# Mutating a nanobody against a bacterial virulence factor domain

An arginine on a loop stands out at this binding site, which is otherwise built from strands and helices. It belongs to a virulence factor domain-containing protein from Pseudomonadota, the target of a 119-residue nanobody. Every structure here was modeled, and every verdict on binding is a prediction drawn from those models rather than a measurement.

Target, possibly one domain of the full protein: MPQKIVVYWRDIPSQIIIKRGRNKGKWVLSDRFQKAIDRAAMKAGKAGTDDYVAEWRRVTTECENSDDIQAQAEQEANQYEADYSDTRLKDLVKQGGLEQADA

Starting nanobody: QVQLAETGGGLVQPGGARTLSCAASESDFALYDFGWYRQAPGKPRELVAEITIDGKTKYGDSLKGRFTISRDNAANTVNLQMNNLAPEDTALYYCNADLIHGYIIEEYWGQGTQVTVSS

In silico complex, binder last:
């Protein structure tokens, strides 16, 4: 089974990777995500090199086979683009990159 | 850059067992996914086994539980236990390391170690 890897800084996603053996499809989320990560790091006092680097994490799940794992990575990323509105990213930045337990 | 060194290859009889080891030269060993790949002459390189940073494993379709990958983060080593070896397992076996951390996505390969299964 191929693996879907989502790279996060705290709870803000950055990119989607579909990995099948040595082959990878990759899609970096749009610039608003990178800006949100930068702002959240500043807000949380985690902008120093070691603190910033320590907050990266990955979530790995199994995913369906596809003839085109690069296209699959883009399709998965489009779901993240839709799910993370500008308002949701603004709230994440305000919270230092962390989701609240309830909204 | 991580440096990968495979050991444990050699000549083995059919039905035999062999452990391959991959030593990594990098203190960030725990951040890497590792894998073993093999290539027989005239054939494409194929996945043998993978192990993620959190210890989850995946195996090539044709191996049917004969091979086991493990990692020792304290020793900076990745091992491949191979059991019930057959002539079709004869190949050059490569250690592979994937770094997926933040914005960094990098892949490294060892030089390979030959496993030859003969009567």
């Amino acid at each position: 089974m191929p693996q879907k890897i989502v790279v996060y800084w705290r709870d803000i996603p950055s990119q989607i990777i579909i990995k099948r053996g040595r082959n990878k499809g990759k899609w970096v989320l749009s610039d608003r995500f990178q800006k949100a990560i930068d702002r959240a790091a500043m807000k949380a006092g985690k902008a120093g090199t070691d603190d910033y680097v320590a907050e990266w994490r990955r979530v790995t799940t199994e995913c369906e086979n596809s003839d085109d794992i690069q296209a699959q990575a883009e399709q998965e990323a489009n779901q993240y683009e839709a799910d993370y509105s500008d308002t949701r990213l603004k709230d994440l930045v305000k919270q230092g990159g962390l989701e609240q337990a309830d909204a | 850059q991580v440096q990968l060194a495979e050991t444990g290859g050699g000549l083995v009889q059919p039905g035999g067992a062999r452990t391959l080891s991959c030593a990594a030269s990098e203190s960030d060993f725990a951040l890497y996914d590792f894998g073993w790949y093999r290539q027989a002459p005239g054939k494409p390189r194929e996945l043998v086994a993978e192990i993620t940073i959190d210890g989850k494993t995946k195996y090539g379709d044709s191996l049917k539980g004969r091979f086991t990958i493990s990692r020792d983060n304290a020793a900076n080593t990745v091992n491949l236990q191979m059991n019930n070896l057959a002539p079709e397992d004869t190949a050059l076996y490569y250690c592979n390391a994937d770094l997926i951390h933040g914005y960094i996505i990098e892949e490294y390969w060892g030089q390979g170690t030959q496993v030859t299964v003969s009567s």

Numbering runs sequentially along each chain, with no antibody scheme. At the start, the nanobody's framework lay against that arginine, R22, while its CDR3 loop made most of the other contacts. Each trial mutated the running best, the top design so far.

## D33Y, K56Q and H101Y

Next to the running best, the D33Y, K56Q, H101Y variant was predicted to bind far worse. D33, in CDR1, had formed salt bridges with target K19 and R58, K56 in CDR2 had grazed target T60, and H101 in CDR3 had hydrogen-bonded to the backbone of target V53. No reliable pose emerged, and the blame could not be divided.

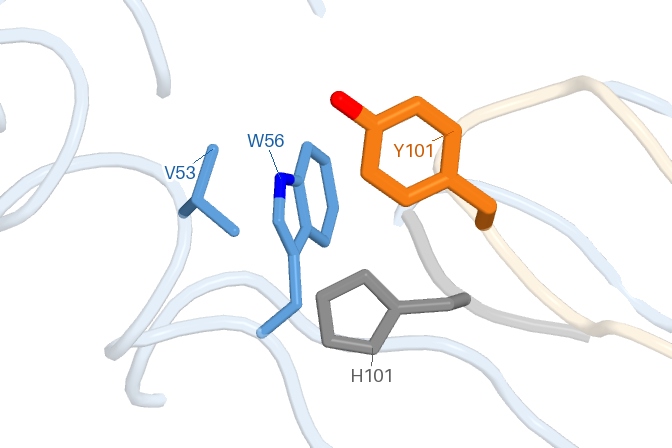
H101Y laid onto the earlier pose, with the old side chain gray, the new one orange, and target V53 and W56 blue. Only one of the repeated predictions is pictured each time, with dashes for its possible hydrogen bonds; the discussion ignores those that don't recur across predictions.

## T52L, H101Y and I105K

With T52L, H101Y and I105K, the modeled hold on the target was far looser, and the nanobody found no convincing position. T52 in CDR2 had only brushed target Q3, but I105 in CDR3 had rested against target I17, K24 and K26. A lysine might be repelled there, though it was not tested alone.

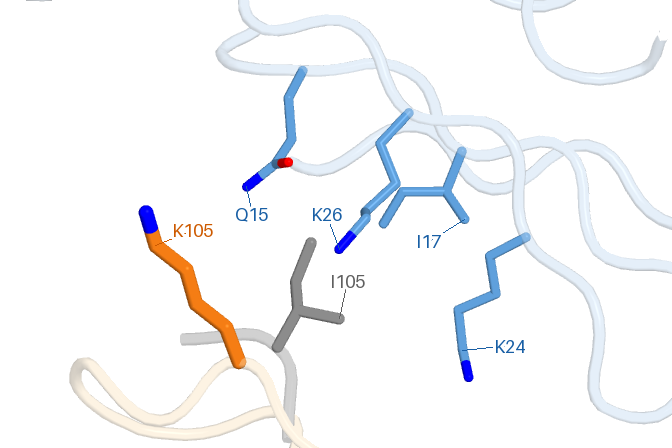
I105K laid onto the earlier pose, with target Q15, I17, K24 and K26.

## I53L, D98E and H101F

When I53L, D98E and H101F were introduced, predicted binding improved. L53 in CDR2 touched target R58 more lightly than isoleucine had. The longer E98 in CDR3 kept the salt bridges to target K19 and K24 and also leaned against K24. F101 traded a hydrogen bond for nonpolar contact with target V53 and W56.

Nearby, the nanobody's G102 and Y103 reached target S14, and Y103 met target I37, while D33 lost target K19 and the nanobody's K58 lost its bond to target M1. No single mutation could be credited, and all three were carried forward.

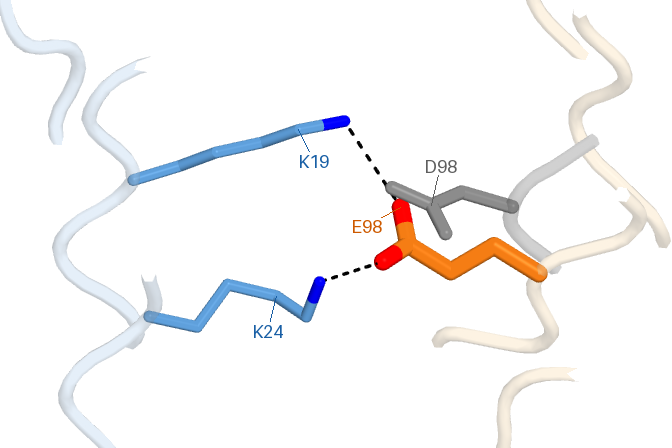
D98E with target K19 and K24.

## G102V

The prediction flagged G102V as a large affinity loss, with no dependable pose. This CDR3 glycine had hydrogen-bonded through its backbone to target S14 and Q15. A branched side chain probably either did not fit or disfavored the backbone shape those bonds required.

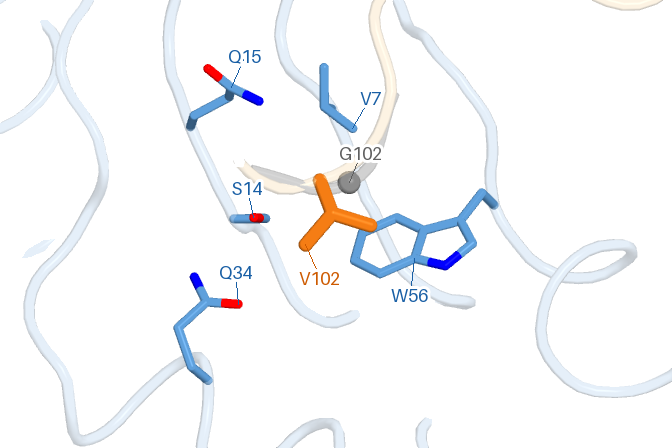
G102V with target V7, S14, Q15, Q34 and W56.

## F101M

Next to the running best, F101M was predicted to bind worse. Methionine still touched target V53 and W56, but the nanobody's I100 lost target I5, and Y103 lost target I37 and W56. The rigid ring may have braced its neighbors better than a flexible chain could.

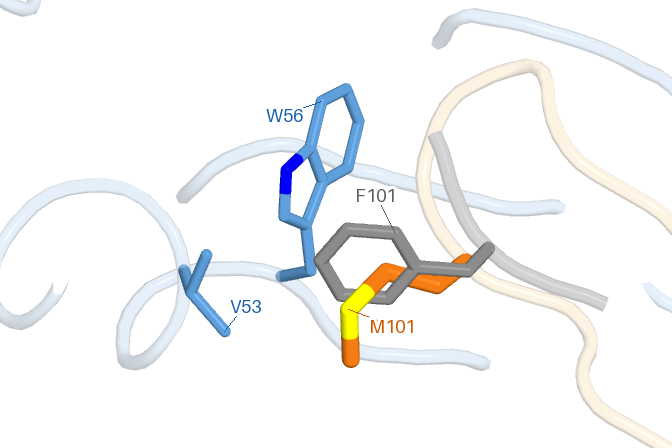
F101M with target V53 and W56.

## I105V

The I105V variant's modeled hold was firmer, and it became the running best. Valine kept the contacts with target I17, K24 and K26, while the nanobody's E107 gained a salt bridge to target R22 and Y103 lost target I37. The smaller side chain may have let the loop settle differently.

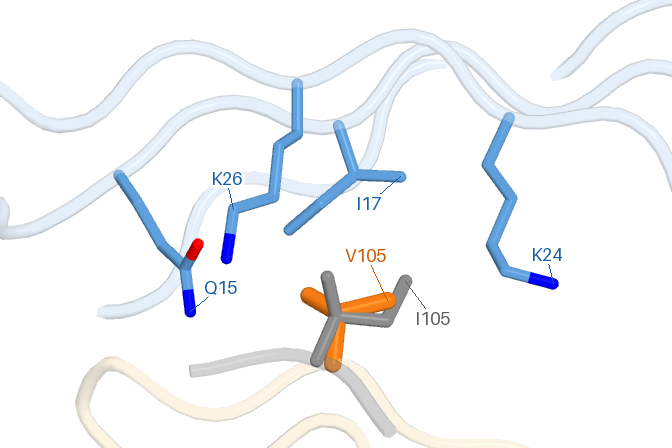
I105V with target Q15, I17, K24 and K26.

## E106A

When E106A was introduced, predicted binding held about steady. Neither glutamate nor alanine at this CDR3 position made lasting contact with the target, so the charge seemed dispensable. The running best kept E106.

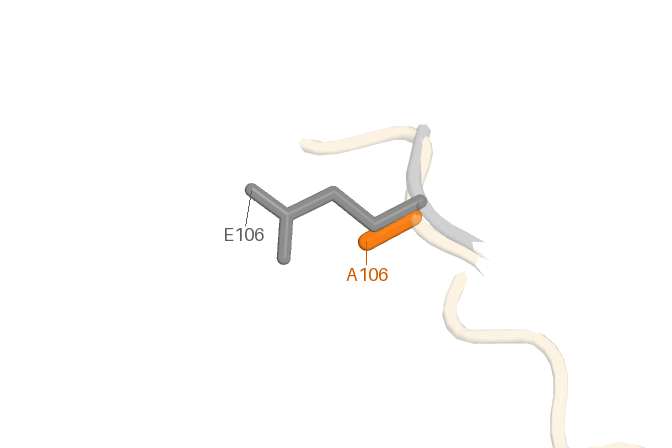
E106A, with no target residue close enough to draw.

## Y103L

Y103L was flagged as a predicted affinity loss. The CDR3 tyrosine had spanned target S14, V28, Q34 and W56. Leucine kept S14 and V28 and added a backbone hydrogen bond to target K26, but apparently lacked the reach for the others. The nanobody's G102 also lost its bond to target S14, and E107 its bridge to target R22.

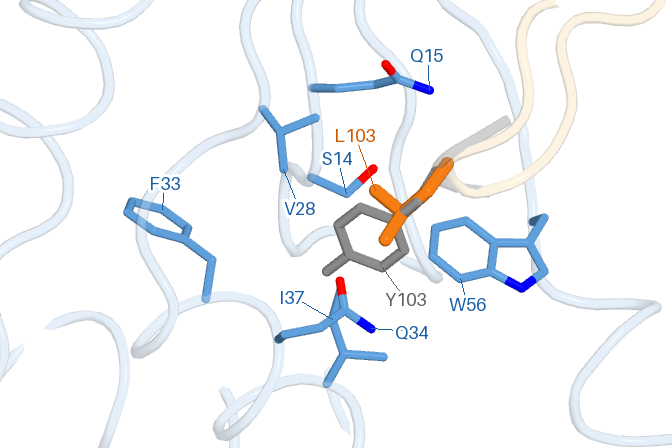
Y103L with target S14, Q15, V28, F33, Q34, I37 and W56.

## L53F, I100P and G102R

The L53F, I100P, G102R variant was predicted to bind far worse, with no trustworthy pose. L53 had only skimmed target R58, whereas I100 in CDR3 had touched target I5 and R58 and bonded to R58 through its backbone. Proline lacks a backbone hydrogen to donate, and arginine might crowd the glycine's spot, so several causes were plausible.

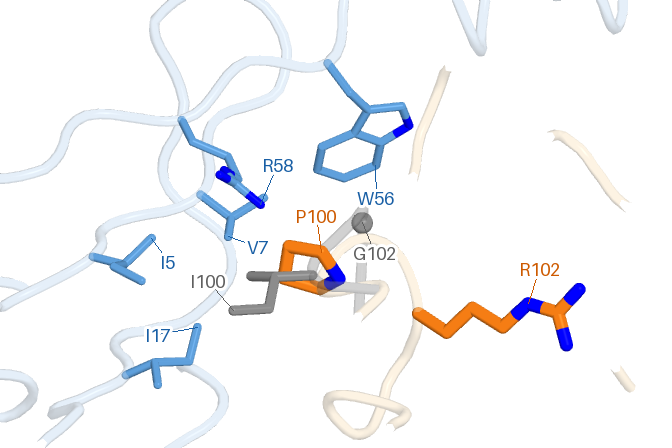
I100P and G102R laid onto the earlier pose, with target I5, V7, I17, W56 and R58.

## D33W

Judged against the running best, D33W had a far looser modeled hold and no settled pose. Tryptophan replaced the aspartate paired with target R58, so lost charge, added bulk or both could have been responsible.

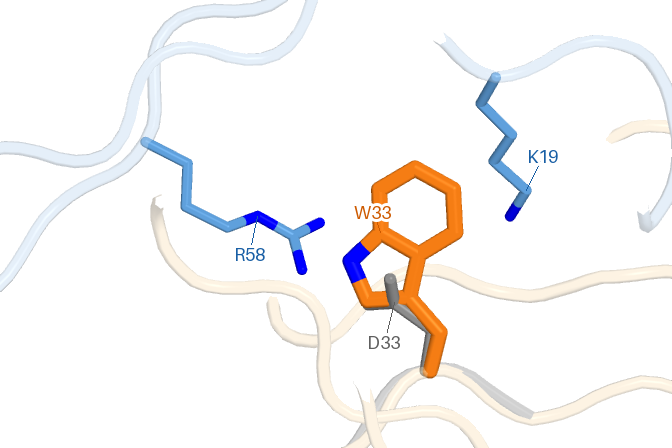
D33W laid onto the earlier pose, with target K19 and R58.

## D33I

With D33I, predicted binding declined sharply, again without a reliable pose. Isoleucine is much smaller than tryptophan but equally unable to form a salt bridge with target R58, which pointed toward the missing acid as the shared problem.

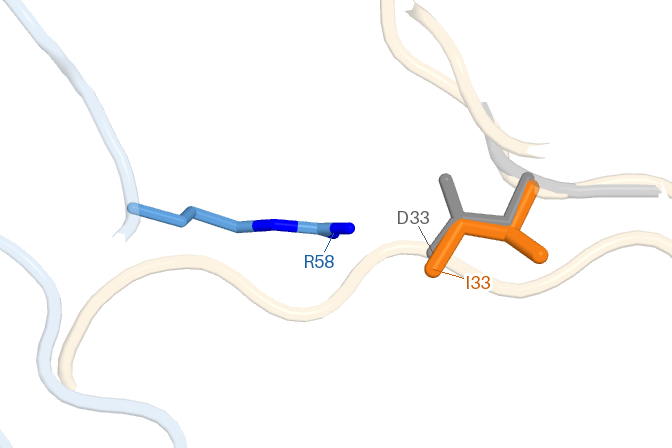
D33I laid onto the earlier pose, with target R58.

## I104V

I104V was flagged as a predicted affinity gain and was carried forward. The CDR3 isoleucine had hardly met target Q15, whereas valine formed a backbone hydrogen bond with it, and the nanobody's I100 regained contact with target I17. Trimming the side chain perhaps let the main chain sit closer.

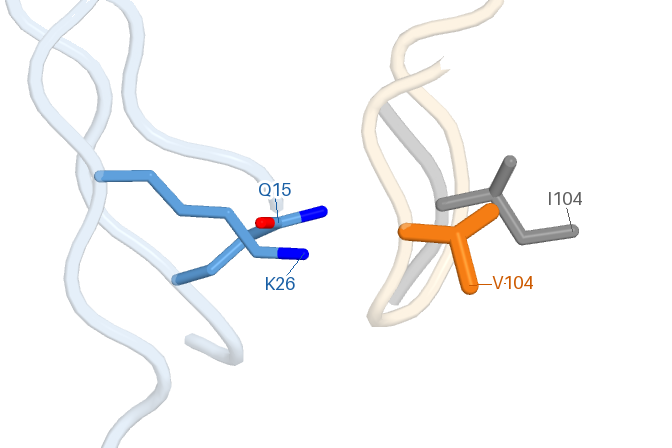
I104V with target Q15 and K26.

## E98R

Next to the running best, E98R was predicted to bind far worse, and no credible complex emerged. The glutamate had by then formed salt bridges with target K19, R22 and K24. Reversing its charge in that positive cluster likely turned attraction into repulsion.

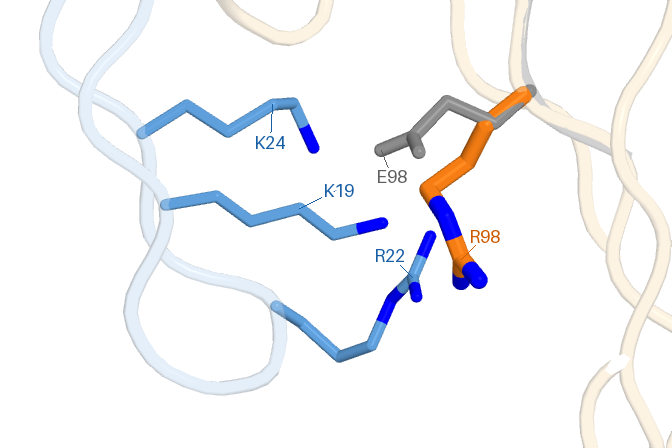
E98R laid onto the earlier pose, with target K19, R22 and K24.

## I100Q

The I100Q variant's modeled hold was far looser, and its pose was uncertain. Isoleucine had nestled against target I5, I17 and R58. Glutamine could in principle keep the backbone bond to R58, but its polar amide probably suited the greasy surface poorly.

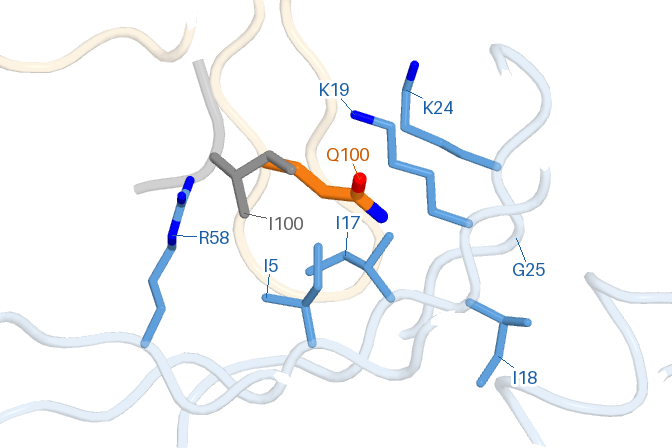
I100Q laid onto the earlier pose, with target I5, I17, I18, K19, K24, G25 and R58.

## D33Q, F101L and Y103N

When D33Q, F101L and Y103N were introduced, predicted binding fell steeply, leaving no dependable pose. Together they removed the acid facing target R58 and both rings touching target W56. Any of those losses could have contributed.

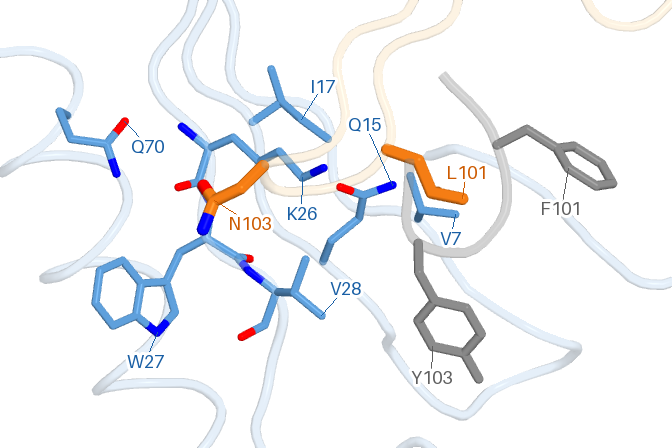
F101L and Y103N laid onto the earlier pose, with target V7, Q15, I17, K26, W27, V28 and Q70.

## Y103Q

The prediction flagged Y103Q as an affinity loss. Tyrosine had covered target S14, Q34, I37 and W56, with a backbone bond to target K26. Glutamine touched only target V28 and Q34, hydrogen-bonding to the latter. Like leucine, it seemed unable to replace the ring's broad surface.

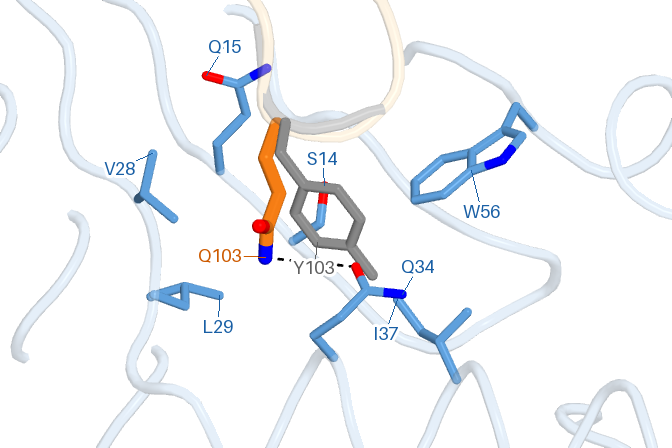
Y103Q with target S14, Q15, V28, L29, Q34, I37 and W56.

## V105G

Next to the running best, V105G was predicted to bind worse. Glycine made a backbone bond to target K24 but gave up valine's side-chain contacts with target I17, K24 and K26. The nanobody's Y37, N96 and E98 also lost their polar links to target R22. Valine had outdone isoleucine, but some side chain was apparently still needed.

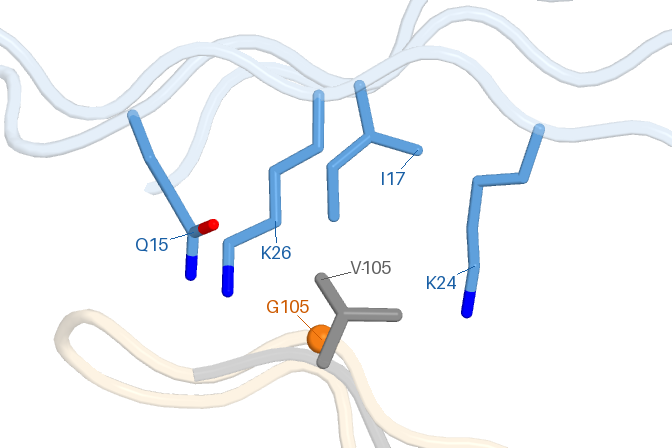
V105G with target Q15, I17, K24 and K26.

## L31E

With L31E, the modeled hold was far looser. This CDR1 leucine had only brushed target V53, and glutamate made no lasting contact. The nanobody's I100 lost target I17, and V104 lost its bond to target Q15. Leucine may have supported CDR3, but the contacts did not explain so large a drop.

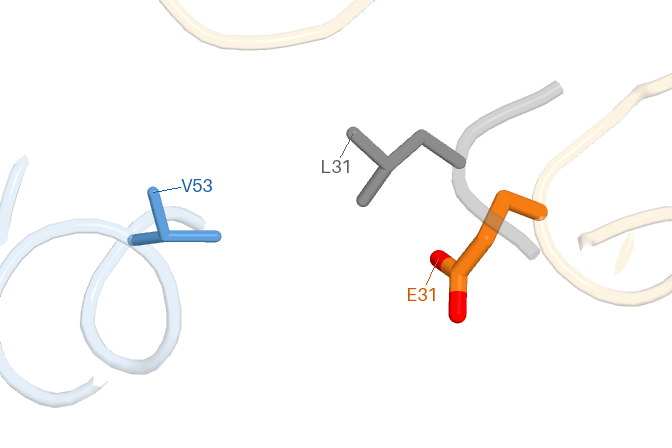
L31E with target V53.

## N96Y

When N96Y was introduced, predicted binding stayed about level. Tyrosine, at the base of CDR3, gave up asparagine's hydrogen bond to target R22, and framework Y37 lost its own. Those bonds seemed to matter little, and the running best kept N96.

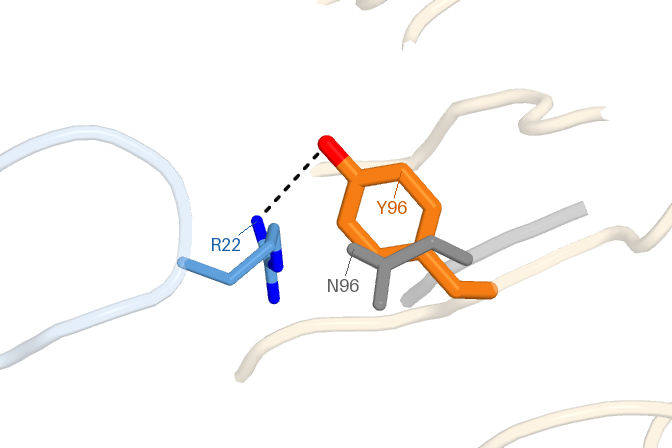
N96Y with target R22.

## The final design

The best design carried I53L, D98E, H101F, I104V and I105V. It was predicted to bind far better than the start, with a confidently modeled interface.

Final nanobody: QVQLAETGGGLVQPGGARTLSCAASESDFALYDFGWYRQAPGKPRELVAEITLDGKTKYGDSLKGRFTISRDNAANTVNLQMNNLAPEDTALYYCNAELIFGYVVEEYWGQGTQVTVSS

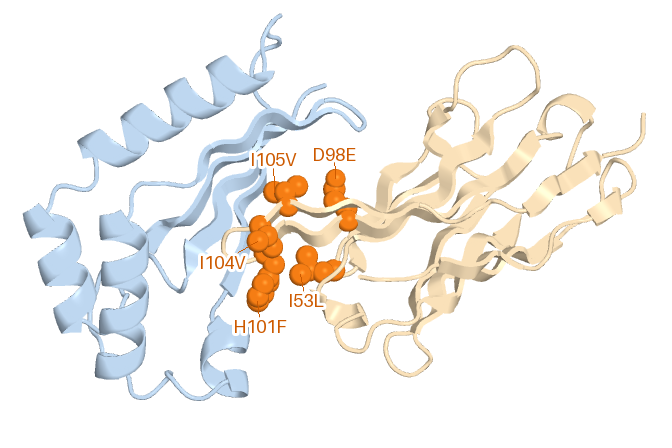
The final complex, with the target pale blue, the nanobody pale orange and the changed side chains as orange spheres.

## What this target wants from a binder

The predictions favor acids opposite the target's positive charges: the nanobody's D33 facing R58, and E98 facing K19, R22 and K24. E107 also paired with target R22 and K24, though it was never mutated.

They also favor a closely fitted CDR3. That means a nonpolar I100 against target I5 and I17, aromatic rings at 101 and 103 around target W56, and glycine at 102 for backbone bonds to target S14 and Q15. Valine was preferred to isoleucine at both 104 and 105.

The changes to avoid, by these predictions, are removing the acid at nanobody position 33, reversing the charge at 98, making 100 polar, replacing either ring with a nonaromatic side chain, enlarging 102, stripping 105 to glycine and putting an acid at 31. Positions 96 and 106 each tolerated the one substitution tried.